User: What surface does this nanobody cover on its target, a tail assembly chaperone from Mesorhizobium?

Target: MKFKMIDEYRYWWPVKVEMPDREKPGKVITQSFTMQFLAMPADEGEAMLKEIAALPPEEQRKRQHEELMRVCKDWRDVVDGPDGEEEEVPFSEAALRANLQYSWFSRGLYKAYAASLAPDEVRKGN

Starting nanobody: EVQLVESGGGLVQPGRSLTLSCAASGFISRYEVVGWYRQAPGKQRELVAAILVDVTSYADSVKGRFTISRDNAKNSIYLQMNSLRPEDTALYYCAKPKGYGNRITPDIQYDYWGQGTQVTVSS

Predicted structure:
């Protein structure tokens, strides 16, 4: 596939959310969905991650949420509703903001975003 | 299949307050838009307020006086109406579209409606 020049580039990336099991004490379950991120130049992405990591913990969380609100553009495989009757929730900034209030969601999403800024070239063994 | 039932209407004097409630018979997700509409005699039905998750929208005529809110545990939506005026006299309905939404827009198609509760503001 040839390289395509685009003014704004967006890509889909998997997100894993590790959260407490509703019924099994001390256990976690993993849920997953796919987020569409807005691409960021590599230098800007690296600088942003370093800047956030240098902040006090409470300010880190605020900055992480602000960045996620800026770069998250769409999602899929996000559902709500009774078991067996779930329906897809369309992406919205309101829905994203509401879910970021849960630490496991924001942590999982930020981890996925940070991983997407460092392509698999370094980790690839093929 | 959701049924919506409004309550809390009545006769009140100008400047007073009133709280309307909308109880839903079935599951309502916070990802659904829910709105309050009103219709005065001889006038077209108009949107008063809407809520989606924590985002709210208001008609200009009620901004600053009315507040929409949601209590997910009670499966209910409320309209707090303060500083009531005679022009607020109307039959008030709650309504929702089918399915989930991502935006509160003027072109939303509302599919489920309550029977309405009358609010009358007069001296």
């Amino acid at each position: 596939m040839k390289f395509k020049m685009i003014d704004e580039y967006r890509y889909w990336w998997p997100v894993k959310v590790e959260m407490p099991d509703r019924e099994k004490p001390g256990k976690v379950i993993t849920q997953s969905f796919t987020m569409q991120f807005l691409a960021m130049p590599a230098d800007e992405g690296e600088a942003m991650l370093k800047e956030i990591a240098a902040l006090p913990p409470e300010e880190q969380r605020k900055r992480q949420h602000e960045e996620l609100m800026r770069v998250c553009k769409d999602w899929r495989d996000v559902v709500d509703g009774p078991d067996g009757e779930e329906e897809e929730v369309p992406f919205s900034e309101a829905a994203l903001r509401a879910n970021l209030q849960y630490s496991w969601f924001s942590r999982g999403l930020y981890k996925a975003y940070a991983a997407s800024l460092a392509p698999d070239e370094v980790r690839k063994g093929n | 299949e959701v049924q919506l039932v409004e309550s809390g209407g009545g006769l009140v004097q100008p400047g007073r307050s009133l709280t309307l409630s909308c109880a839903a018979s079935g599951f309502i997700s916070r990802y659904e838009v829910v709105g309050w509409y009103r219709q005065a005699p001889g006038k077209q039905r108009e949107l008063v307020a809407a809520i989606l998750v924590d985002v709210t929208s208001y008609a200009d005529s009620v901004k600053g006086r009315f507040t929409i809110s949601r209590d997910n545990a009670k499966n209910s939506i409320y309209l707090q109406m303060n500083s009531l005026r005679p022009e607020d006299t109307a039959l008030y309905y709650c309504a929702k579209p089918k399915g989930y939404g991502n935006r509160i827009t003027p072109d939303i198609q509302y599919d489920y409606w309550g029977q309405g509760t009358q609010v009358t503001v007069s001296s």

Reply: It covers an acidic loop, from target Asp80 to Ser92, and the following helix, around Ala94 to Asn99. All structures and binding changes here are computed, not measured. Numbering runs sequentially along each chain, without an antibody scheme.

User: With the starting nanobody as the current lead, what do Y31R and Y100H do?

Reply: They are predicted to be very harmful. Binder Tyr31 in CDR1 rests against target Asp80, Val89 and Ala95 and hydrogen-bonds to Asn99. Binder Tyr100 in CDR3 lies along target Glu87 to Pro90 and bonds to Asp80's backbone. The variant cannot be placed reliably, suggesting that added positive charge does not make up for the tyrosines' packing.

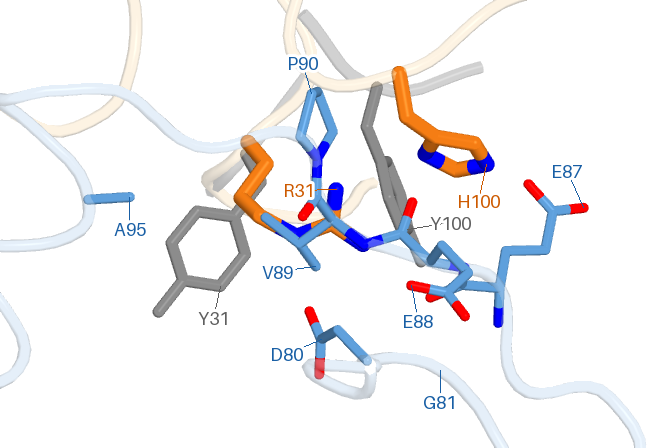
Y100H and Y31R overlaid on the earlier pose, with old side chains gray, new ones orange, and target residues including Asp80 and Val89 blue. Throughout, dashed lines are the polar contacts of just the one model drawn; the discussion ignores those that don't recur across predictions.

User: What about S29G with Y100Q?

Reply: The modelled interface deteriorates sharply, leaving no dependable pose. Glycine lacks the hydroxyl that binder Ser29 offers target Asp80, and glutamine has no ring to lay along the loop. Either loss could be responsible.

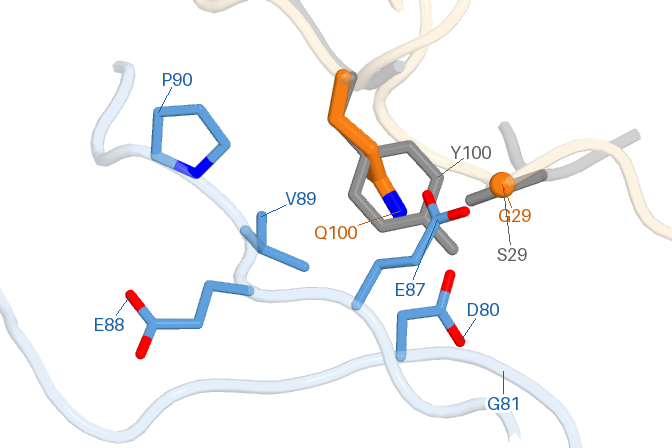
Y100Q and S29G beside target Asp80 and Glu87 to Pro90.

User: And R30S, L52V and V53I?

Reply: This variant underperforms badly in silico. In the current lead, Arg30 grazes target Ala98, Asn99 and Tyr102, while Leu52 skims target Ala94 and Val53 sits against it. Isoleucine might crowd the helix, but the new arrangement is too uncertain to tell.

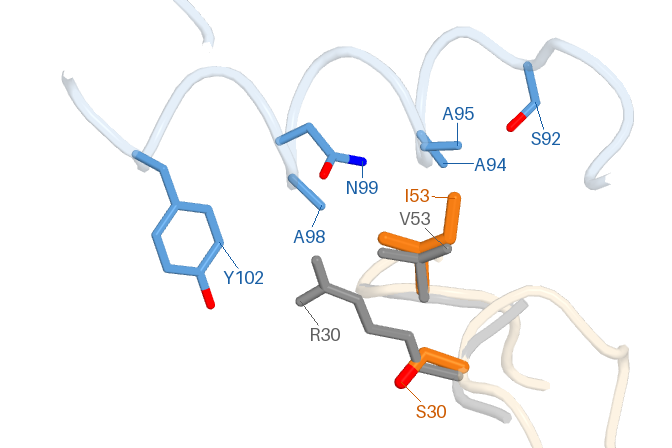
V53I and R30S overlaid on the earlier pose, near target Ala94, Ala98 and Tyr102.

User: How do L52I and D54N fare?

Reply: They are predicted to destabilize the complex greatly, and no clear pose emerges. Binder Asp54 in CDR2 forms a salt bridge with target Arg97, which neutral asparagine cannot keep. That is a plausible cause, though the branching of Ile52 may contribute.

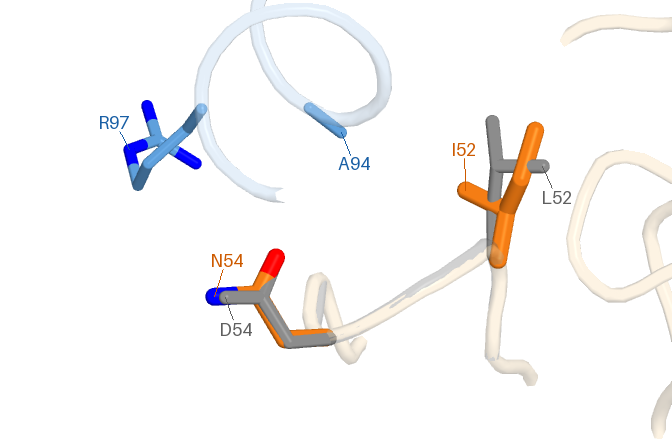
D54N and L52I overlaid on the earlier pose, by target Ala94 and Arg97.

User: What happens with R30L and V55F?

Reply: They are expected to hurt a great deal. Both original residues only brush the helix, binder Val55 at target Ala94 and Arg97. The more hydrophobic pair yields no trustworthy placement, and such light contacts do not explain why.

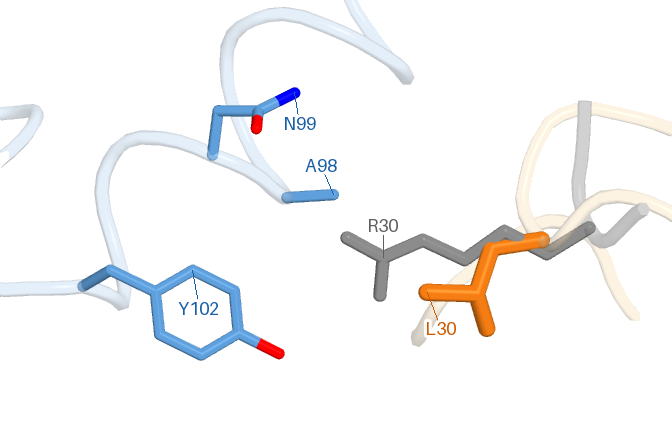
R30L near target Ala98, Asn99 and Tyr102.

User: And E32H, G101D and N102L?

Reply: The modelled interface deteriorates severely, and its geometry becomes uncertain. Binder Glu32 has no stable contact, Gly101 grazes target Pro90, and Asn102 rests on target Pro90 and Ser92. An aspartate may be repelled by the acidic loop, while leucine removes a polar amide.

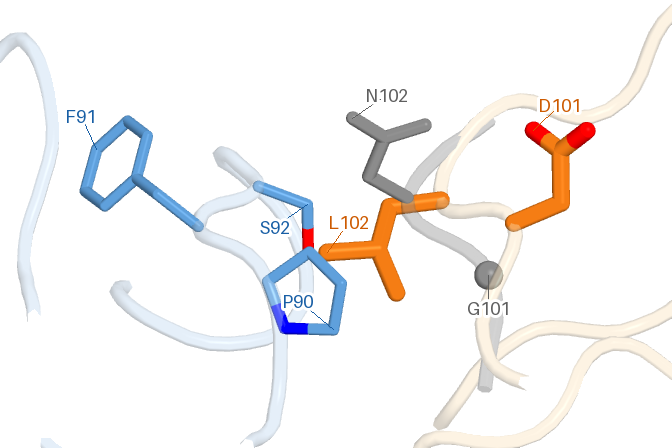
N102L and G101D beside target Pro90, Phe91 and Ser92.

User: What does a round with S29H, Y31I and N102L give?

Reply: A large predicted destabilization, with no settled pose. The binder gives up the hydroxyls facing target Asp80 and Asn99 and the amide beside Pro90, so no single substitution can be blamed.

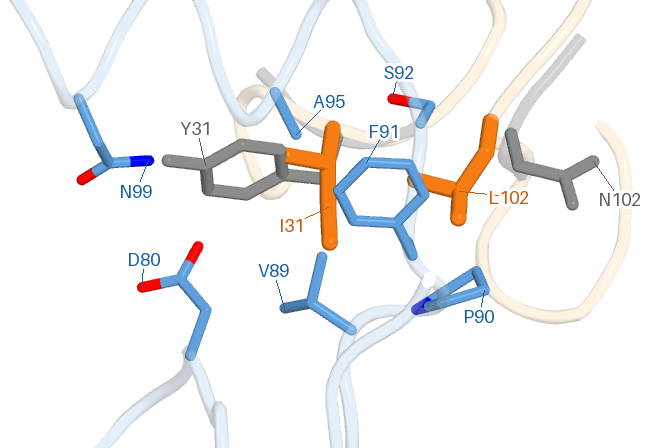
Y31I and N102L overlaid on the earlier pose, near target Asp80, Pro90 and Asn99.

User: How about R30G and G101T?

Reply: The pair underperforms in silico, though less drastically. The original residues make only glancing contact, around target Ala98 and Pro90. The variant's placement is unclear, and adding one glycine while removing another may alter the binder's loop shapes.

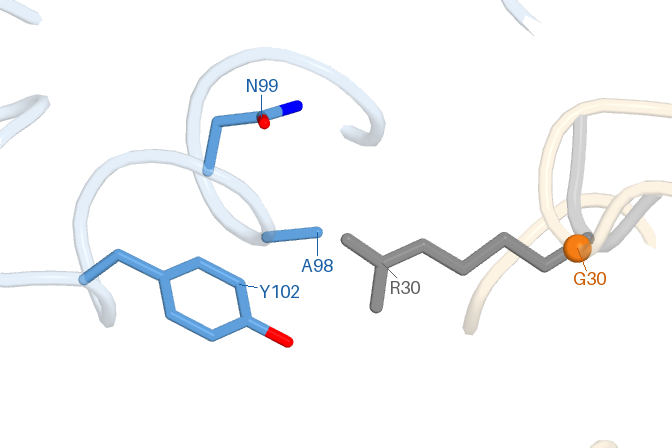
R30G near target Ala98, Asn99 and Tyr102.

User: And V53A with G101D?

Reply: These are predicted to be strongly harmful. Alanine offers less surface than valine to target Ala94, and aspartate again brings negative charge near the acidic loop. Without a reliable pose, both explanations are tentative.

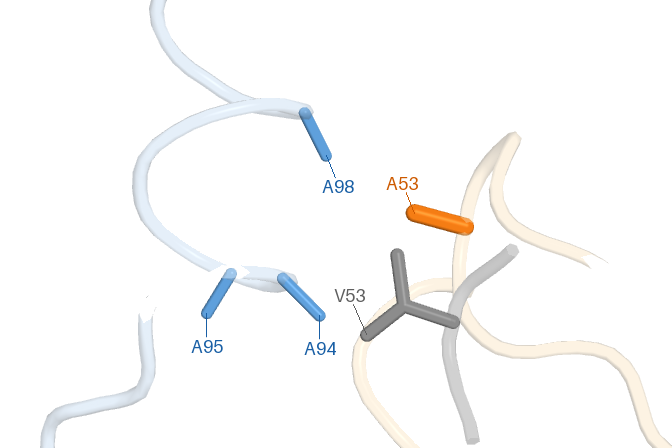
V53A facing target Ala94, Ala95 and Ala98.

User: What about E32H, P97A and G101V?

Reply: The modelled interface improves greatly, and this becomes the current lead. Binder positions 32 and 97 still make no steady contact, and Val101 grazes target Pro90 as glycine did. Elsewhere, binder Asp54 gains packing against target Arg97, Tyr100 trades its bond to target Asp80's backbone for one to the side chain, and Tyr31 loses contact with target Asp80 and Val89. The substitutions may act indirectly through loop shape, but none is isolated.

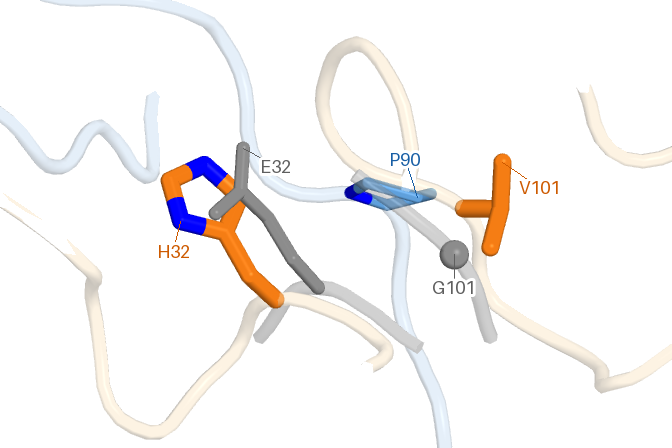
G101V and E32H, with target Pro90.

User: From there, what do V101G and D107G do?

Reply: They are expected to hurt. Binder position 101 still skims target Pro90, position 107 has no stable contact either way, and Tyr31 regains target Val89. The contacts do not explain the decline, though two glycines might loosen CDR3.

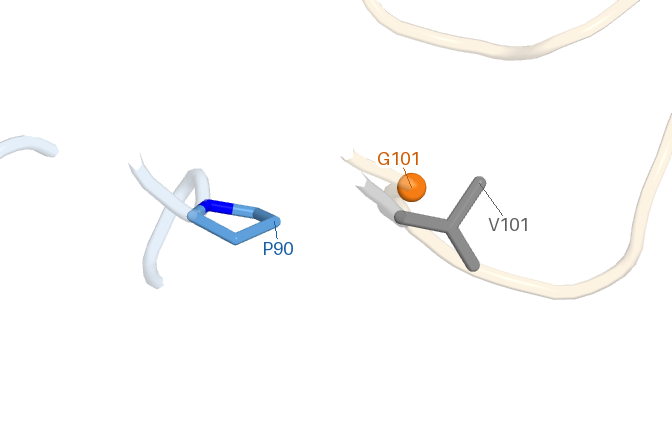
V101G beside target Pro90.

User: And Y31N, D54Y and Y100R?

Reply: This combination underperforms by a wide margin in silico and cannot be positioned with confidence. It removes the ring against target Ala95 and Ala98, the salt bridge to Arg97 and the ring along the acidic loop, probably too much for a new arginine to offset.

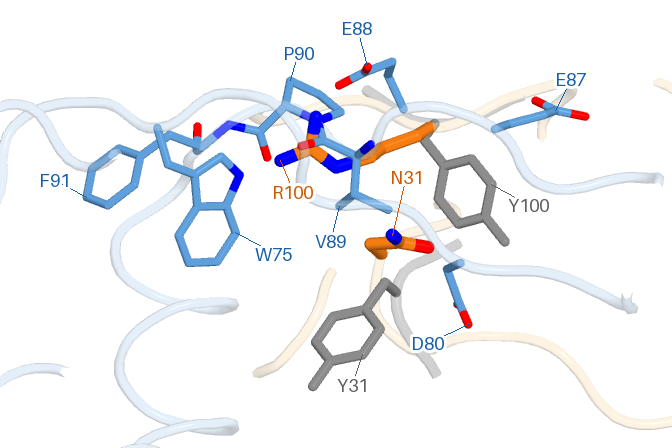
Y100R and Y31N overlaid on the earlier pose, near target Asp80 and Glu87 to Phe91.

User: How do L52M and T105S fare?

Reply: They are predicted to stabilize the complex, and both join the current lead. Binder Met52 brushes target Ser92, where leucine brushed Ala94. Binder position 105 still lacks steady contact, and Asp54 keeps its salt bridge to target Arg97 but loses the packing. These small shifts leave the gain unexplained.

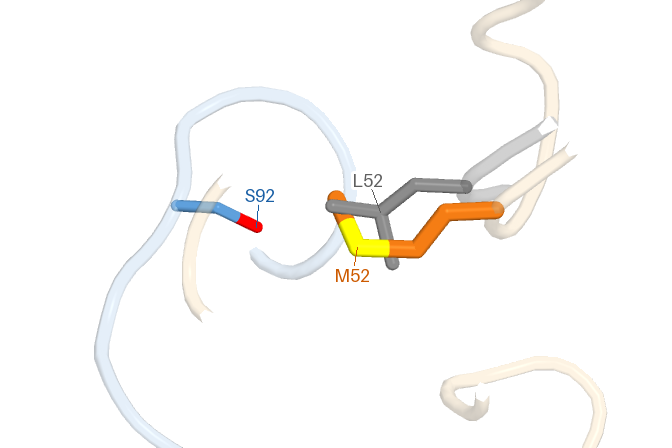
L52M beside target Ser92.

User: What about F27L, S29T and R30K?

Reply: The modelled interface deteriorates. Binder Phe27 covers target Gly81 and Pro82, whereas leucine reaches only Pro82. Binder Thr29 keeps the bond to target Asp80 and adds packing, and Lys30 preserves arginine's light contacts. Losing the flat ring over glycine seems the likeliest cost.

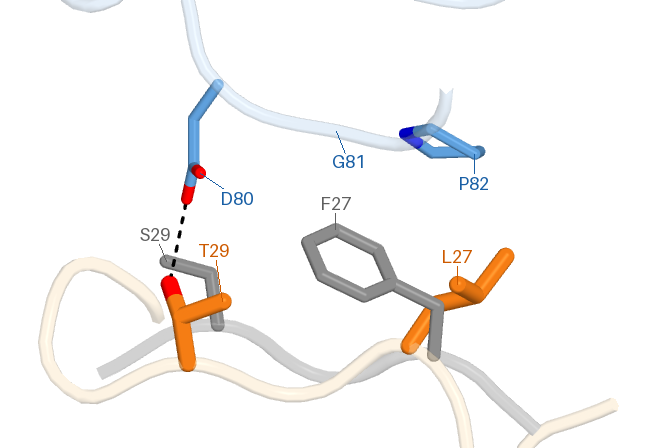
F27L and S29T against target Asp80, Gly81 and Pro82.

User: And S29Q with Y31F?

Reply: They are expected to hurt severely. Binder Phe31 still rests on target Ala95 and Ala98 but cannot hydrogen-bond to Asn99, and the longer Gln29 loses hold of target Asp80. Since the ring's packing survives, one or both hydrogen bonds probably matter.

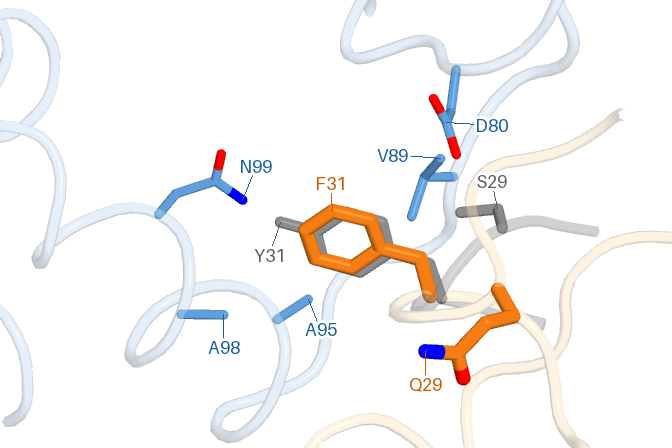
Y31F and S29Q near target Asp80, Ala95, Ala98 and Asn99.

User: What comes of M52L, V101G and N102D?

Reply: They are predicted to destabilize the complex heavily, leaving no credible pose. Two adopted substitutions are undone, and the binder's neutral amide against target Pro90 becomes a carboxylate, which may suit the acidic loop poorly.

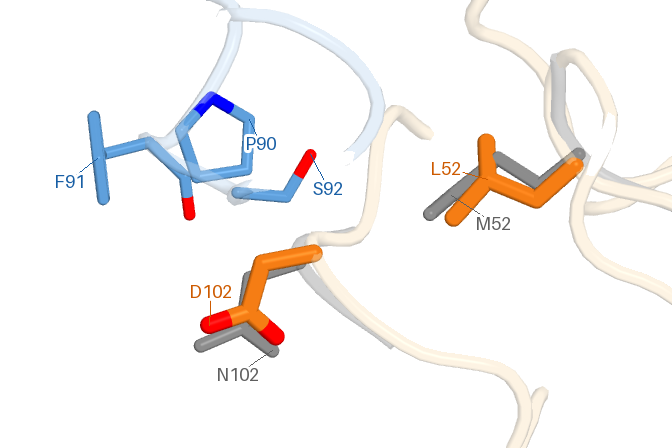
N102D and M52L overlaid on the earlier pose, by target Pro90 to Ser92.

User: And S29D, R30N and N102L?

Reply: This round is predicted to be very harmful, and the pose is unresolved. Binder Asp29 would put a like charge beside target Asp80, where serine makes a hydrogen bond. The binder also loses Arg30's positive charge and the amide against target Pro90.

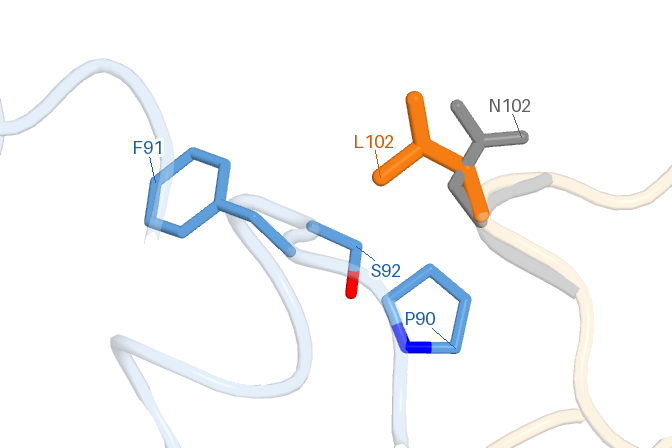
N102L overlaid on the earlier pose, by target Pro90 to Ser92.

User: Which design is best overall?

Reply: The one carrying E32H, L52M, P97A, G101V and T105S, which far outperforms the start in silico.

Its sequence: EVQLVESGGGLVQPGRSLTLSCAASGFISRYHVVGWYRQAPGKQRELVAAIMVDVTSYADSVKGRFTISRDNAKNSIYLQMNSLRPEDTALYYCAKAKGYVNRISPDIQYDYWGQGTQVTVSS

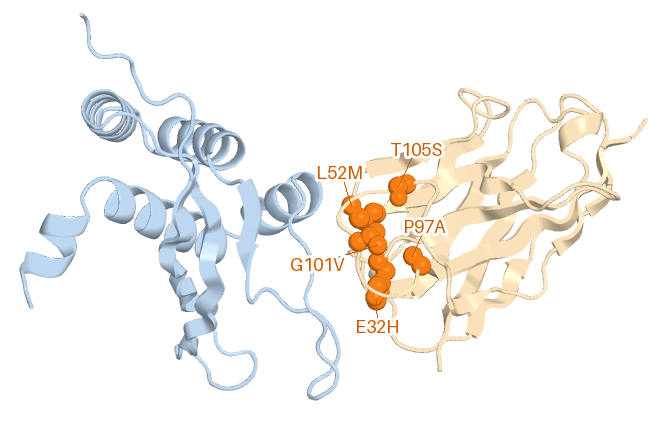
The whole final complex, with the target pale blue, the binder pale orange and side chains that differ from the start as orange spheres.

User: What does this target want from a binder?

Reply: On the target's loop, the predictions favor aromatic rings and hydroxyls: binder Phe27 over Gly81 and Pro82, a small Ser29 bonding to Asp80, and Tyr100 bonding to Asp80 while covering Glu87, Val89 and Pro90. The binder's neutral Asn102 also rests on target Pro90. On the helix, they favor binder Tyr31 against Ala95 and Ala98 with its hydroxyl at Asn99, a compact hydrophobic Val53 on Ala94, and an acidic Asp54 opposite Arg97.

Every variant that alters one of these seven binder positions underperforms in silico, although always alongside other substitutions. The predictions argue against removing those rings, hydroxyls or the salt bridge, and against adding negative charge near the acidic loop. The modelled gains come from changes at or beyond the edge of the interface, with those seven residues kept.